# Editing an antibody against a carrier domain-containing protein

The target is a carrier domain-containing protein from Pseudomonadota: MQLNFENLRPQIAKALDIDPADLEPTTILSGNEKWDSFAVLSVVALVTEHTGKQLTLPDVAKLGAVSDLVGLVQKLKGN

The starting antibody Fv, with heavy (HC) and light (LC) chains each numbered sequentially: VH: EVKLQESGPSLVKPSQTLSLTCSVTGDSITSGIWSWIRQFPGNRLEYMGFVRYSGSPYYNPSLKSRISITRDTSKNQYYLDLNSVTTEDTAVYYCANGLFDYWGQGTTVTVSS VL: DIELTQSPATLSVTPGNSVSISCRASQSSTHPYALLFRFWYQQKSHESPRLLIKYASILESGIPSRFSGSGSGTDFTLSINSVETEDLAVYFCQQLHLNLVTFGGGTKLEIK

Co-folded model of the target and the binder:
């Protein structure tokens, strides 16, 4: 599977508890009310699943937008 | 250090609404999520739900029709309302922060005629 | 409807011996990341629960190193090496899955 925004959209939307159709690459993470401790934990788990990297919660909690998350997954996977 | 303290009635009659307050000190509830958890006789724990700093809640589906969790950021408090209680709602009620590293002392609520 | 099955319900142990407590998720994802959603709590008599282990294996600050956590897939374990009398408590596992928090039924650790 190609690790791009569209393929990651369902998992990211679930972590944020929003409709996948409402997710955009520009959707903010840091500063979004939905970017709570549960969402951050879910995203840390998502990154580990796709990349094998065990990131800390602080490393993920500072991500600015969805595009930054997608880029992080691609970078760590080697895409 | 963050401290959470529950307050409210210890006795509630069936069919009434149970209303509890969590007072938070040592941190502001203007960020994060703030939870309610209860413990039944016999030790079983049940997660009830949370409210976000913004006022947006999430509820355990098993309680969804009866539960309301709200907050007042100016008082640094958040609240539980549980409607239409029965004796099966008798429990110790805890407030806790989002990843449960801080818990209140708990408050015992008995539902009885 | 995720259940979290914790076993055993009761352990009786002589101080200095080691014990393990296990939890199994009935419907947890088989994904490796499920371990990051796994937590352990200690509750002594007349106290609120205290977080022991976060993210399956990381000790909370101030928790003695005789406590450890491990697991894979749907199963995760709390181990206590060289149990001490102060470890008398009920222990709970906990899982977070898609905003739903589920607790195990608890294990009473009794000291002989």

All structures here, and all gains, losses and ties, are computed estimates rather than measurements.

## CDR-L1 and the heavy-chain loops

Q: What verdict would you give LC Leu35 to Gln, in CDR-L1?

A: Unfavourable; predicted binding goes down. The leucine has no steady contact with the target, yet the glutamine candidate cannot be placed with confidence. The contacts do not explain the loss.

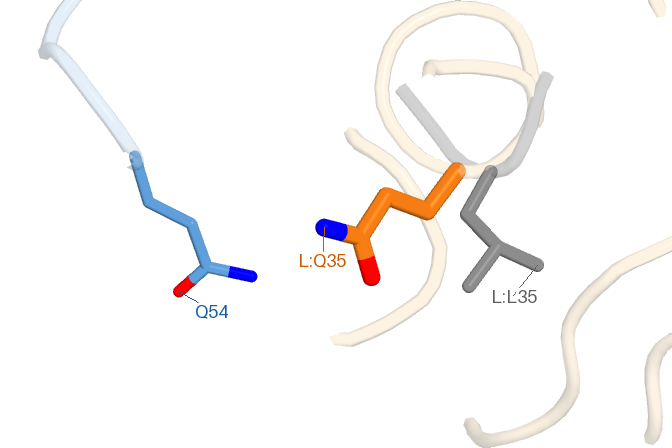
LC Leu35 to Gln on the earlier pose near target Gln54, with the old side chain gray, the new one orange and the target's residue blue. Dashes in these pictures mark polar contacts in a single prediction; a bond that most other predictions lack is treated as absent in the text.

Q: If the neighbouring edit LC Leu36 to Lys went in, would the complex be more or less stable?

A: Less stable, as modelled. Leucine only grazes target Thr48, and lysine leaves the binding position uncertain. A charge may be unwelcome near the target's hydrophobic Leu41, Val44 and Leu57.

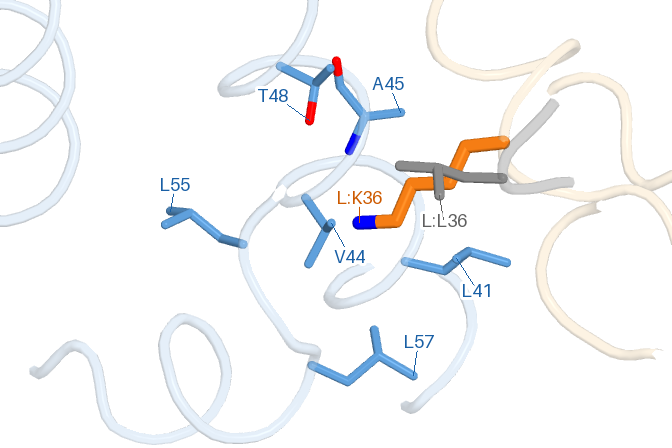
LC Leu36 to Lys on the earlier pose, with target Leu41, Val44, Thr48 and Leu57.

Q: If the binder carried HC Leu99 to Phe, in CDR-H3, would binding get stronger?

A: No, it is predicted to weaken. Leucine rests against target Ser37 and Phe38, whereas phenylalanine yields no reliable arrangement. Both are hydrophobic, so the ring's size or shape may be the difficulty.

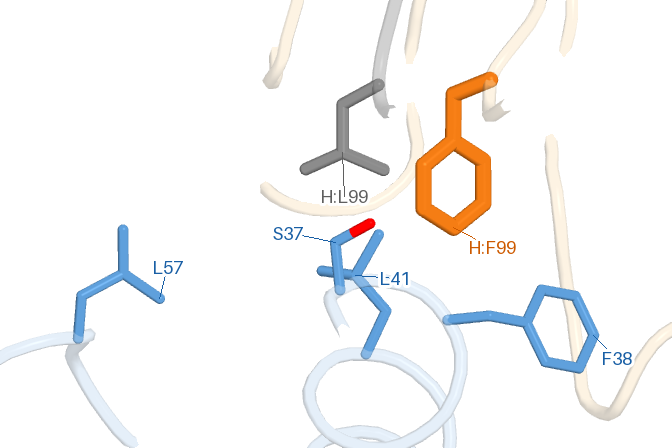
HC Leu99 to Phe, with target Ser37, Phe38, Leu41 and Leu57.

Q: How would you characterise the effect of HC Tyr58 to Gly, in CDR-H2?

A: Unfavourable: predicted binding suffers. The tyrosine has no lasting target contact here, but without it the complex becomes uncertain. Perhaps the ring supports its own loop, which glycine would loosen.

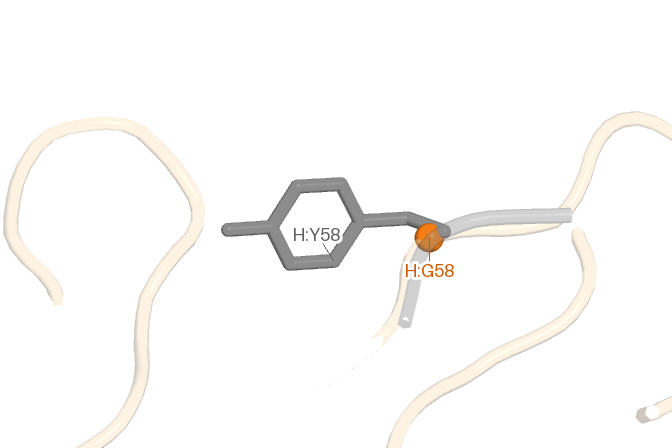
HC Tyr58 to Gly on the earlier pose, with no target residue close enough to draw.

## Around target Lys14, Glu49 and Glu33

Q: Is LC Leu98 to Arg, in CDR-L3, a gain or a loss for binding?

A: Seemingly a loss, by prediction. Leucine lies against target Lys14, and the arginine candidate finds no convincing fit. Leucine can pack along a lysine's carbon chain, while arginine would probably repel its positive tip.

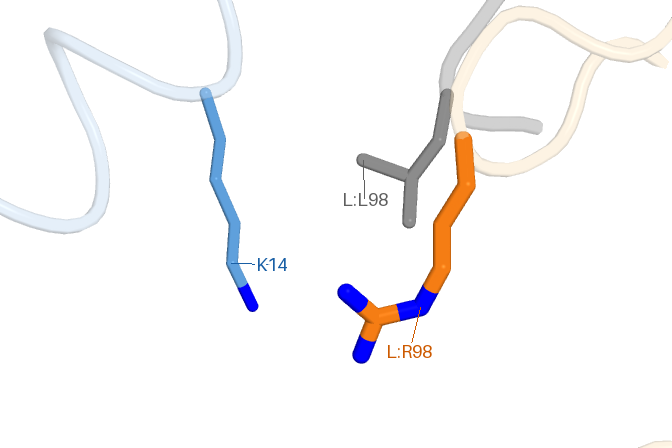
LC Leu98 to Arg on the earlier pose, with target Lys14.

Q: What is your verdict on LC Tyr33 to Phe, in CDR-L1?

A: Unfavourable; computed binding falls. Tyrosine leans on target Glu49, and with phenylalanine the binder's placement is doubtful. The hydroxyl may suit this charged neighbour, although no hydrogen bond from it is seen.

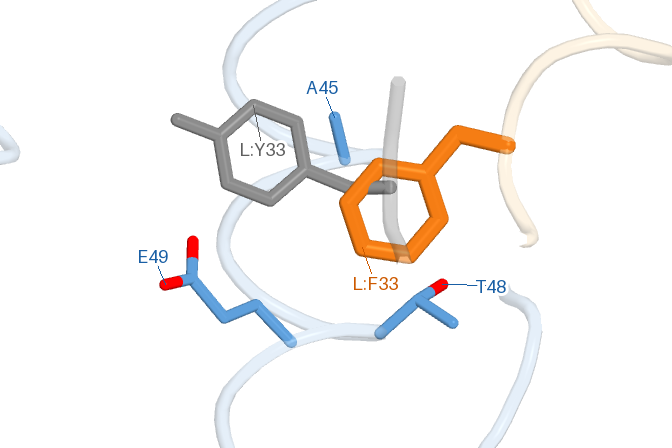
LC Tyr33 to Phe, with target Ala45, Thr48 and Glu49.

Q: Back in CDR-H3, would HC Leu99 to Arg make the complex more or less stable?

A: Less stable, the prediction says. No dependable arrangement replaces leucine's packing against target Ser37 and Phe38. Since phenylalanine also loses, this site seems to prefer a modestly sized aliphatic side chain.

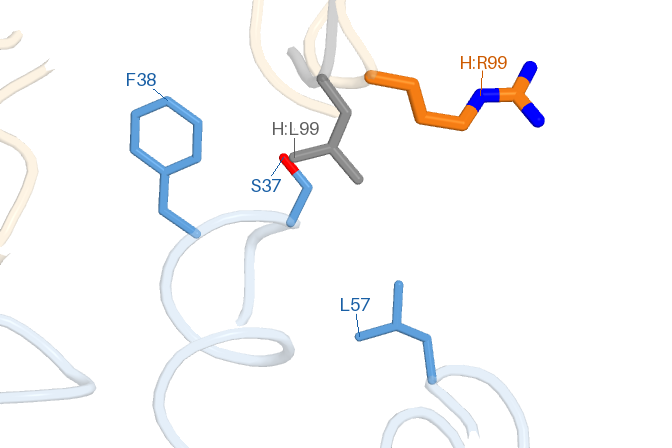
HC Leu99 to Arg on the earlier pose, with target Ser37, Phe38 and Leu57.

Q: Would HC Tyr53 to Arg, in CDR-H2, strengthen binding?

A: No, it is expected to weaken instead. Tyrosine sits against target Glu33. Arginine could in principle pair with that acid, but no trustworthy complex emerges, so the ring's packing may matter more than an opposite charge.

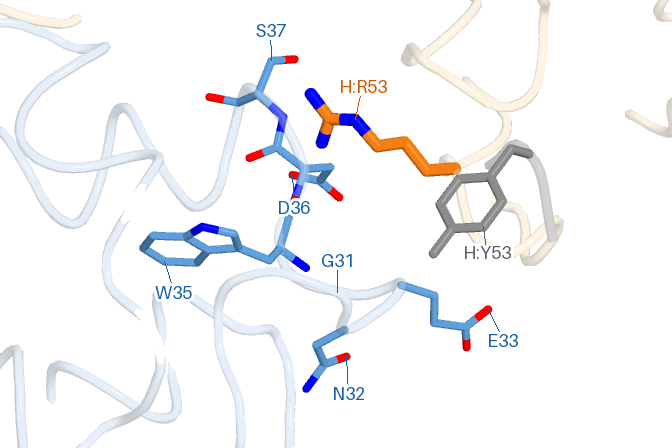
HC Tyr53 to Arg on the earlier pose, with target Glu33, Trp35 and Asp36.

## CDR-L2 and CDR-L3

Q: How would you characterise LC Tyr55 to Ile, in CDR-L2?

A: Neutral: predicted binding is about unaltered. Tyrosine touches target Leu41 and Leu57, while isoleucine holds neither, and LC Tyr33 also loses its contact with target Glu49. These contacts appear dispensable here. The starting design remains the running best.

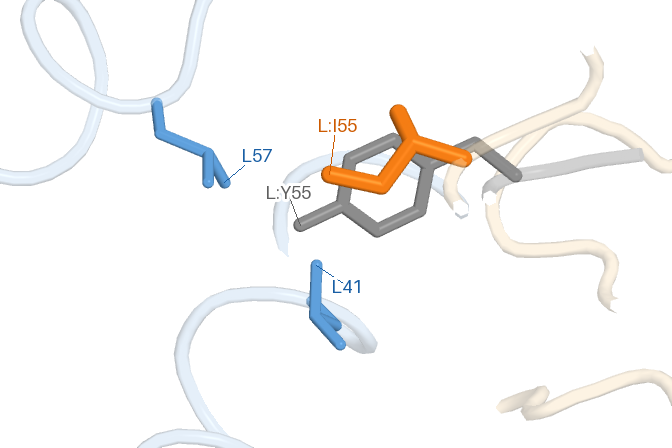
LC Tyr55 to Ile, with target Leu41 and Leu57.

Q: In your view, is LC Asn99 to Leu, in CDR-L3, a gain or a loss?

A: A predicted loss. Asparagine only brushes target Asp17 and Phe38, and the leucine candidate has no clear binding position. A purely hydrophobic group may be a poor neighbour for the aspartate.

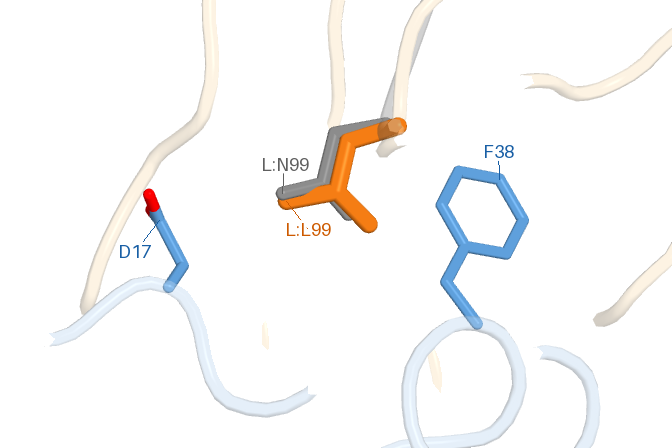
LC Asn99 to Leu on the earlier pose, with target Asp17 and Phe38.

Q: What verdict would you give LC Asn99 to Arg?

A: Favourable; predicted binding goes up. Where asparagine scarcely reaches the target, arginine packs against its Lys14, Ala15 and Asp17, hydrogen-bonds to the Ala15 backbone and forms a salt bridge with Asp36. Its own backbone hydrogen-bonds to target Ser42. Length combined with positive charge, which neither asparagine nor leucine offers, probably suits this acidic spot. This candidate becomes the running best.

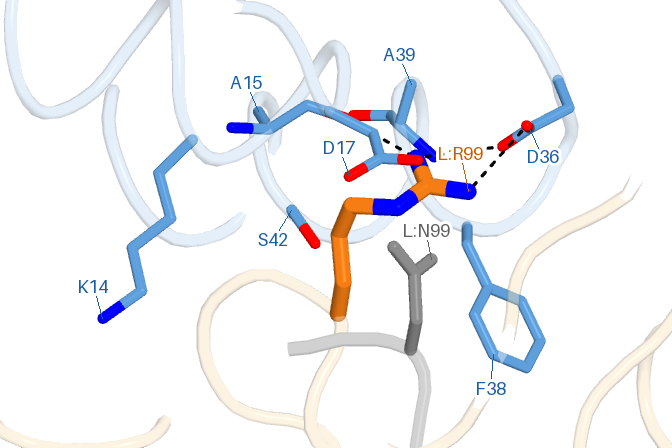
LC Asn99 to Arg, with target Lys14, Ala15, Asp17, Asp36 and Ser42.

## Along the target's helical face

Q: If HC Phe100 to Arg went into CDR-H3, would the complex be more or less stable?

A: Much less stable, as modelled. Phenylalanine packs against target Phe38, and arginine leaves no credible fit. The edit likely puts a charge into the hydrophobic cluster around that target ring.

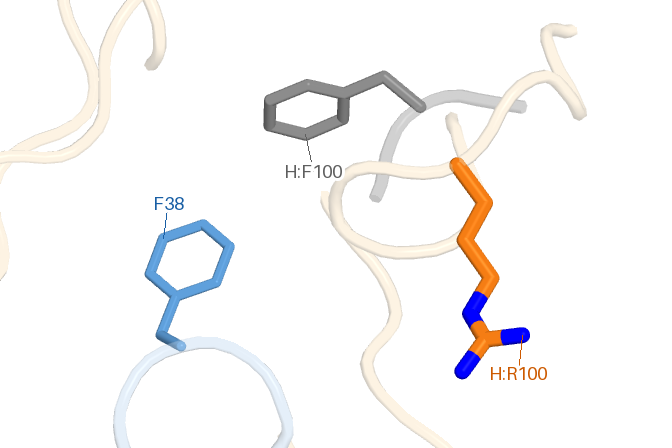
HC Phe100 to Arg on the earlier pose, with target Phe38.

Q: If the binder carried LC Ala34 to Ser, in CDR-L1, would binding get stronger?

A: No, predicted binding stays about the same. Alanine's backbone hydrogen-bonds to target Glu49, whereas serine merely skims target Thr48. Losing that bond seems to cost little, and the edit is not carried forward.

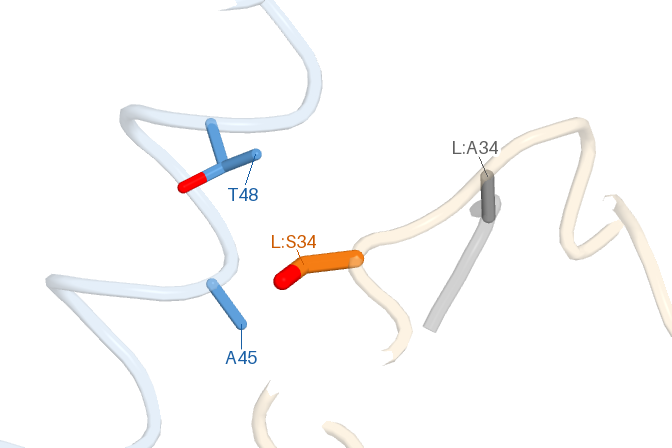
LC Ala34 to Ser, with the old binder laid onto the new pose beside target Ala45 and Thr48.

Q: How would you characterise the effect of HC Gly98 to Val, in CDR-H3?

A: Strongly unfavourable: predicted binding suffers badly. Glycine lies just within reach of target Phe38, and the valine candidate cannot be reliably positioned. A branched side chain may crowd that ring or distort the loop.

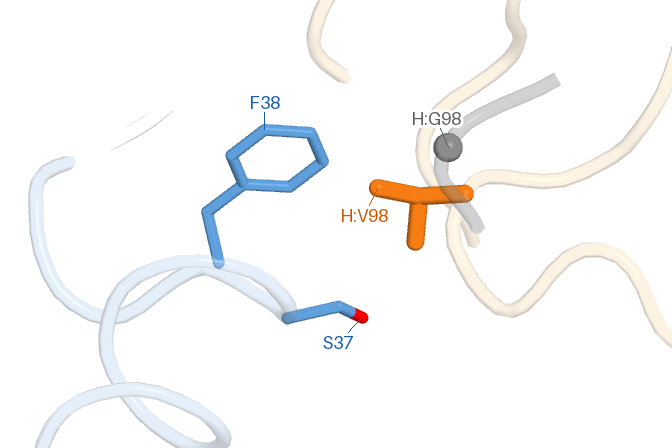
HC Gly98 to Val, with target Ser37 and Phe38.

Q: Would you call LC Phe37 to Ile, in CDR-L1, a gain or a loss?

A: Seemingly a gain, by prediction. Phenylalanine contacts target Leu41, Val44 and Ala45, while isoleucine keeps only Leu41 and Ala45. The contacts alone do not explain the gain, though a smaller hydrophobic group may fit the helix more comfortably. The edit joins LC Arg99 in the running best.

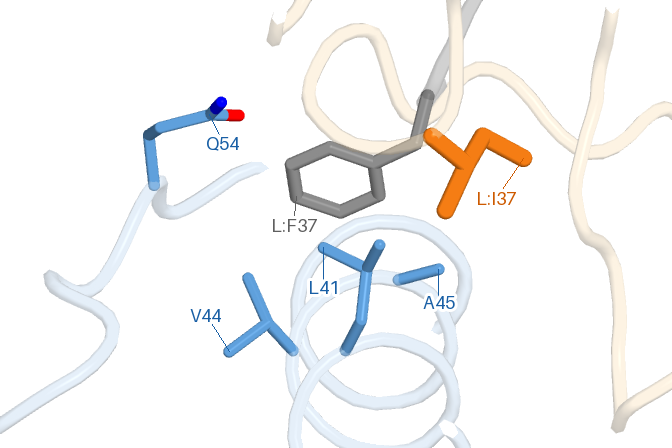
LC Phe37 to Ile, with target Leu41, Val44, Ala45 and Gln54.

Q: With LC Ile37 in place, what verdict would you give LC Ala34 to Ser?

A: Favourable; computed binding rises. Alanine now rests on target Ala45, and serine extends this to Val44 and Thr48. Elsewhere, HC Tyr58 meets target Phe38, LC Tyr33 meets target Glu49, and the LC Leu35 backbone hydrogen-bonds to target Gln54. The same edit is neutral alongside LC Phe37, so isoleucine may let the loop settle differently. Serine enters the running best.

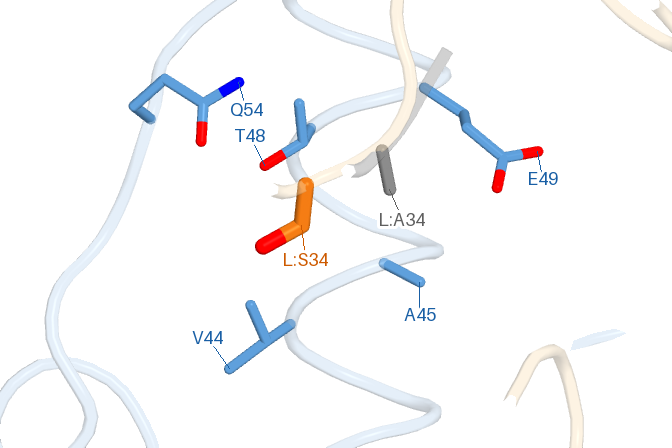
LC Ala34 to Ser, with target Val44, Ala45, Thr48, Glu49 and Gln54.

Q: Would HC Gly32 to Val, in CDR-H1, leave the complex more or less stable?

A: Less stable, in the prediction. Glycine makes no steady contact, and valine only just reaches target Ser37, but the binder shifts. HC Ile33, HC Leu99 and LC Tyr33 gain contacts with target Asp36, Leu57 and Gln11, respectively. HC Tyr58 loses target Asp17, and both it and HC Leu99 leave target Phe38, which plausibly outweighs those gains.

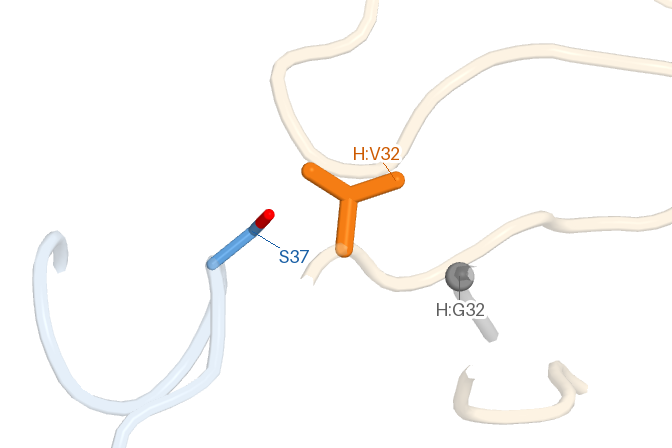
HC Gly32 to Val, with target Ser37.

## The whole interface

The best design overall carries LC Asn99 to Arg, LC Phe37 to Ile and LC Ala34 to Ser. It is predicted to bind far better than the start, and its interface is modelled with confidence.

Its sequence is: VH: EVKLQESGPSLVKPSQTLSLTCSVTGDSITSGIWSWIRQFPGNRLEYMGFVRYSGSPYYNPSLKSRISITRDTSKNQYYLDLNSVTTEDTAVYYCANGLFDYWGQGTTVTVSS VL: DIELTQSPATLSVTPGNSVSISCRASQSSTHPYSLLIRFWYQQKSHESPRLLIKYASILESGIPSRFSGSGSGTDFTLSINSVETEDLAVYFCQQLHLRLVTFGGGTKLEIK

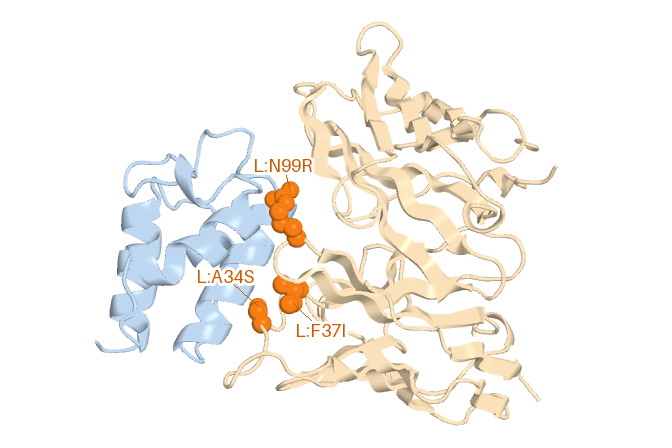
The whole final complex, with the target pale blue, the binder pale orange and side chains that differ from the start as orange spheres.

The predictions favour a hydrophobic enclosure for target Phe38, supplied by HC Ile33, Tyr47, Phe50, Tyr58, Leu99 and Phe100 together with LC Leu96 and Val101. In CDR-H3 they favour keeping the tiny HC Gly98, the aliphatic HC Leu99 and the aromatic HC Phe100.

Beside this core, they favour a long, positive side chain at LC position 99, which joins HC Arg52 in pairing with target Asp36. Along the helix from target Leu41 to Thr48, they prefer a compact hydrophobic isoleucine at LC position 37 and, once that is present, a small polar serine at LC position 34.

The edits to avoid, as modelled, are above all added bulk or charge around target Phe38. The predictions also disfavour valine at HC position 32, positive charge at LC positions 36 and 98, and the replacements tried for LC Tyr33, LC Leu35, HC Tyr53 and HC Tyr58. A nearby acid does not by itself justify an arginine: the side chain apparently has to reach its partner without giving up useful packing.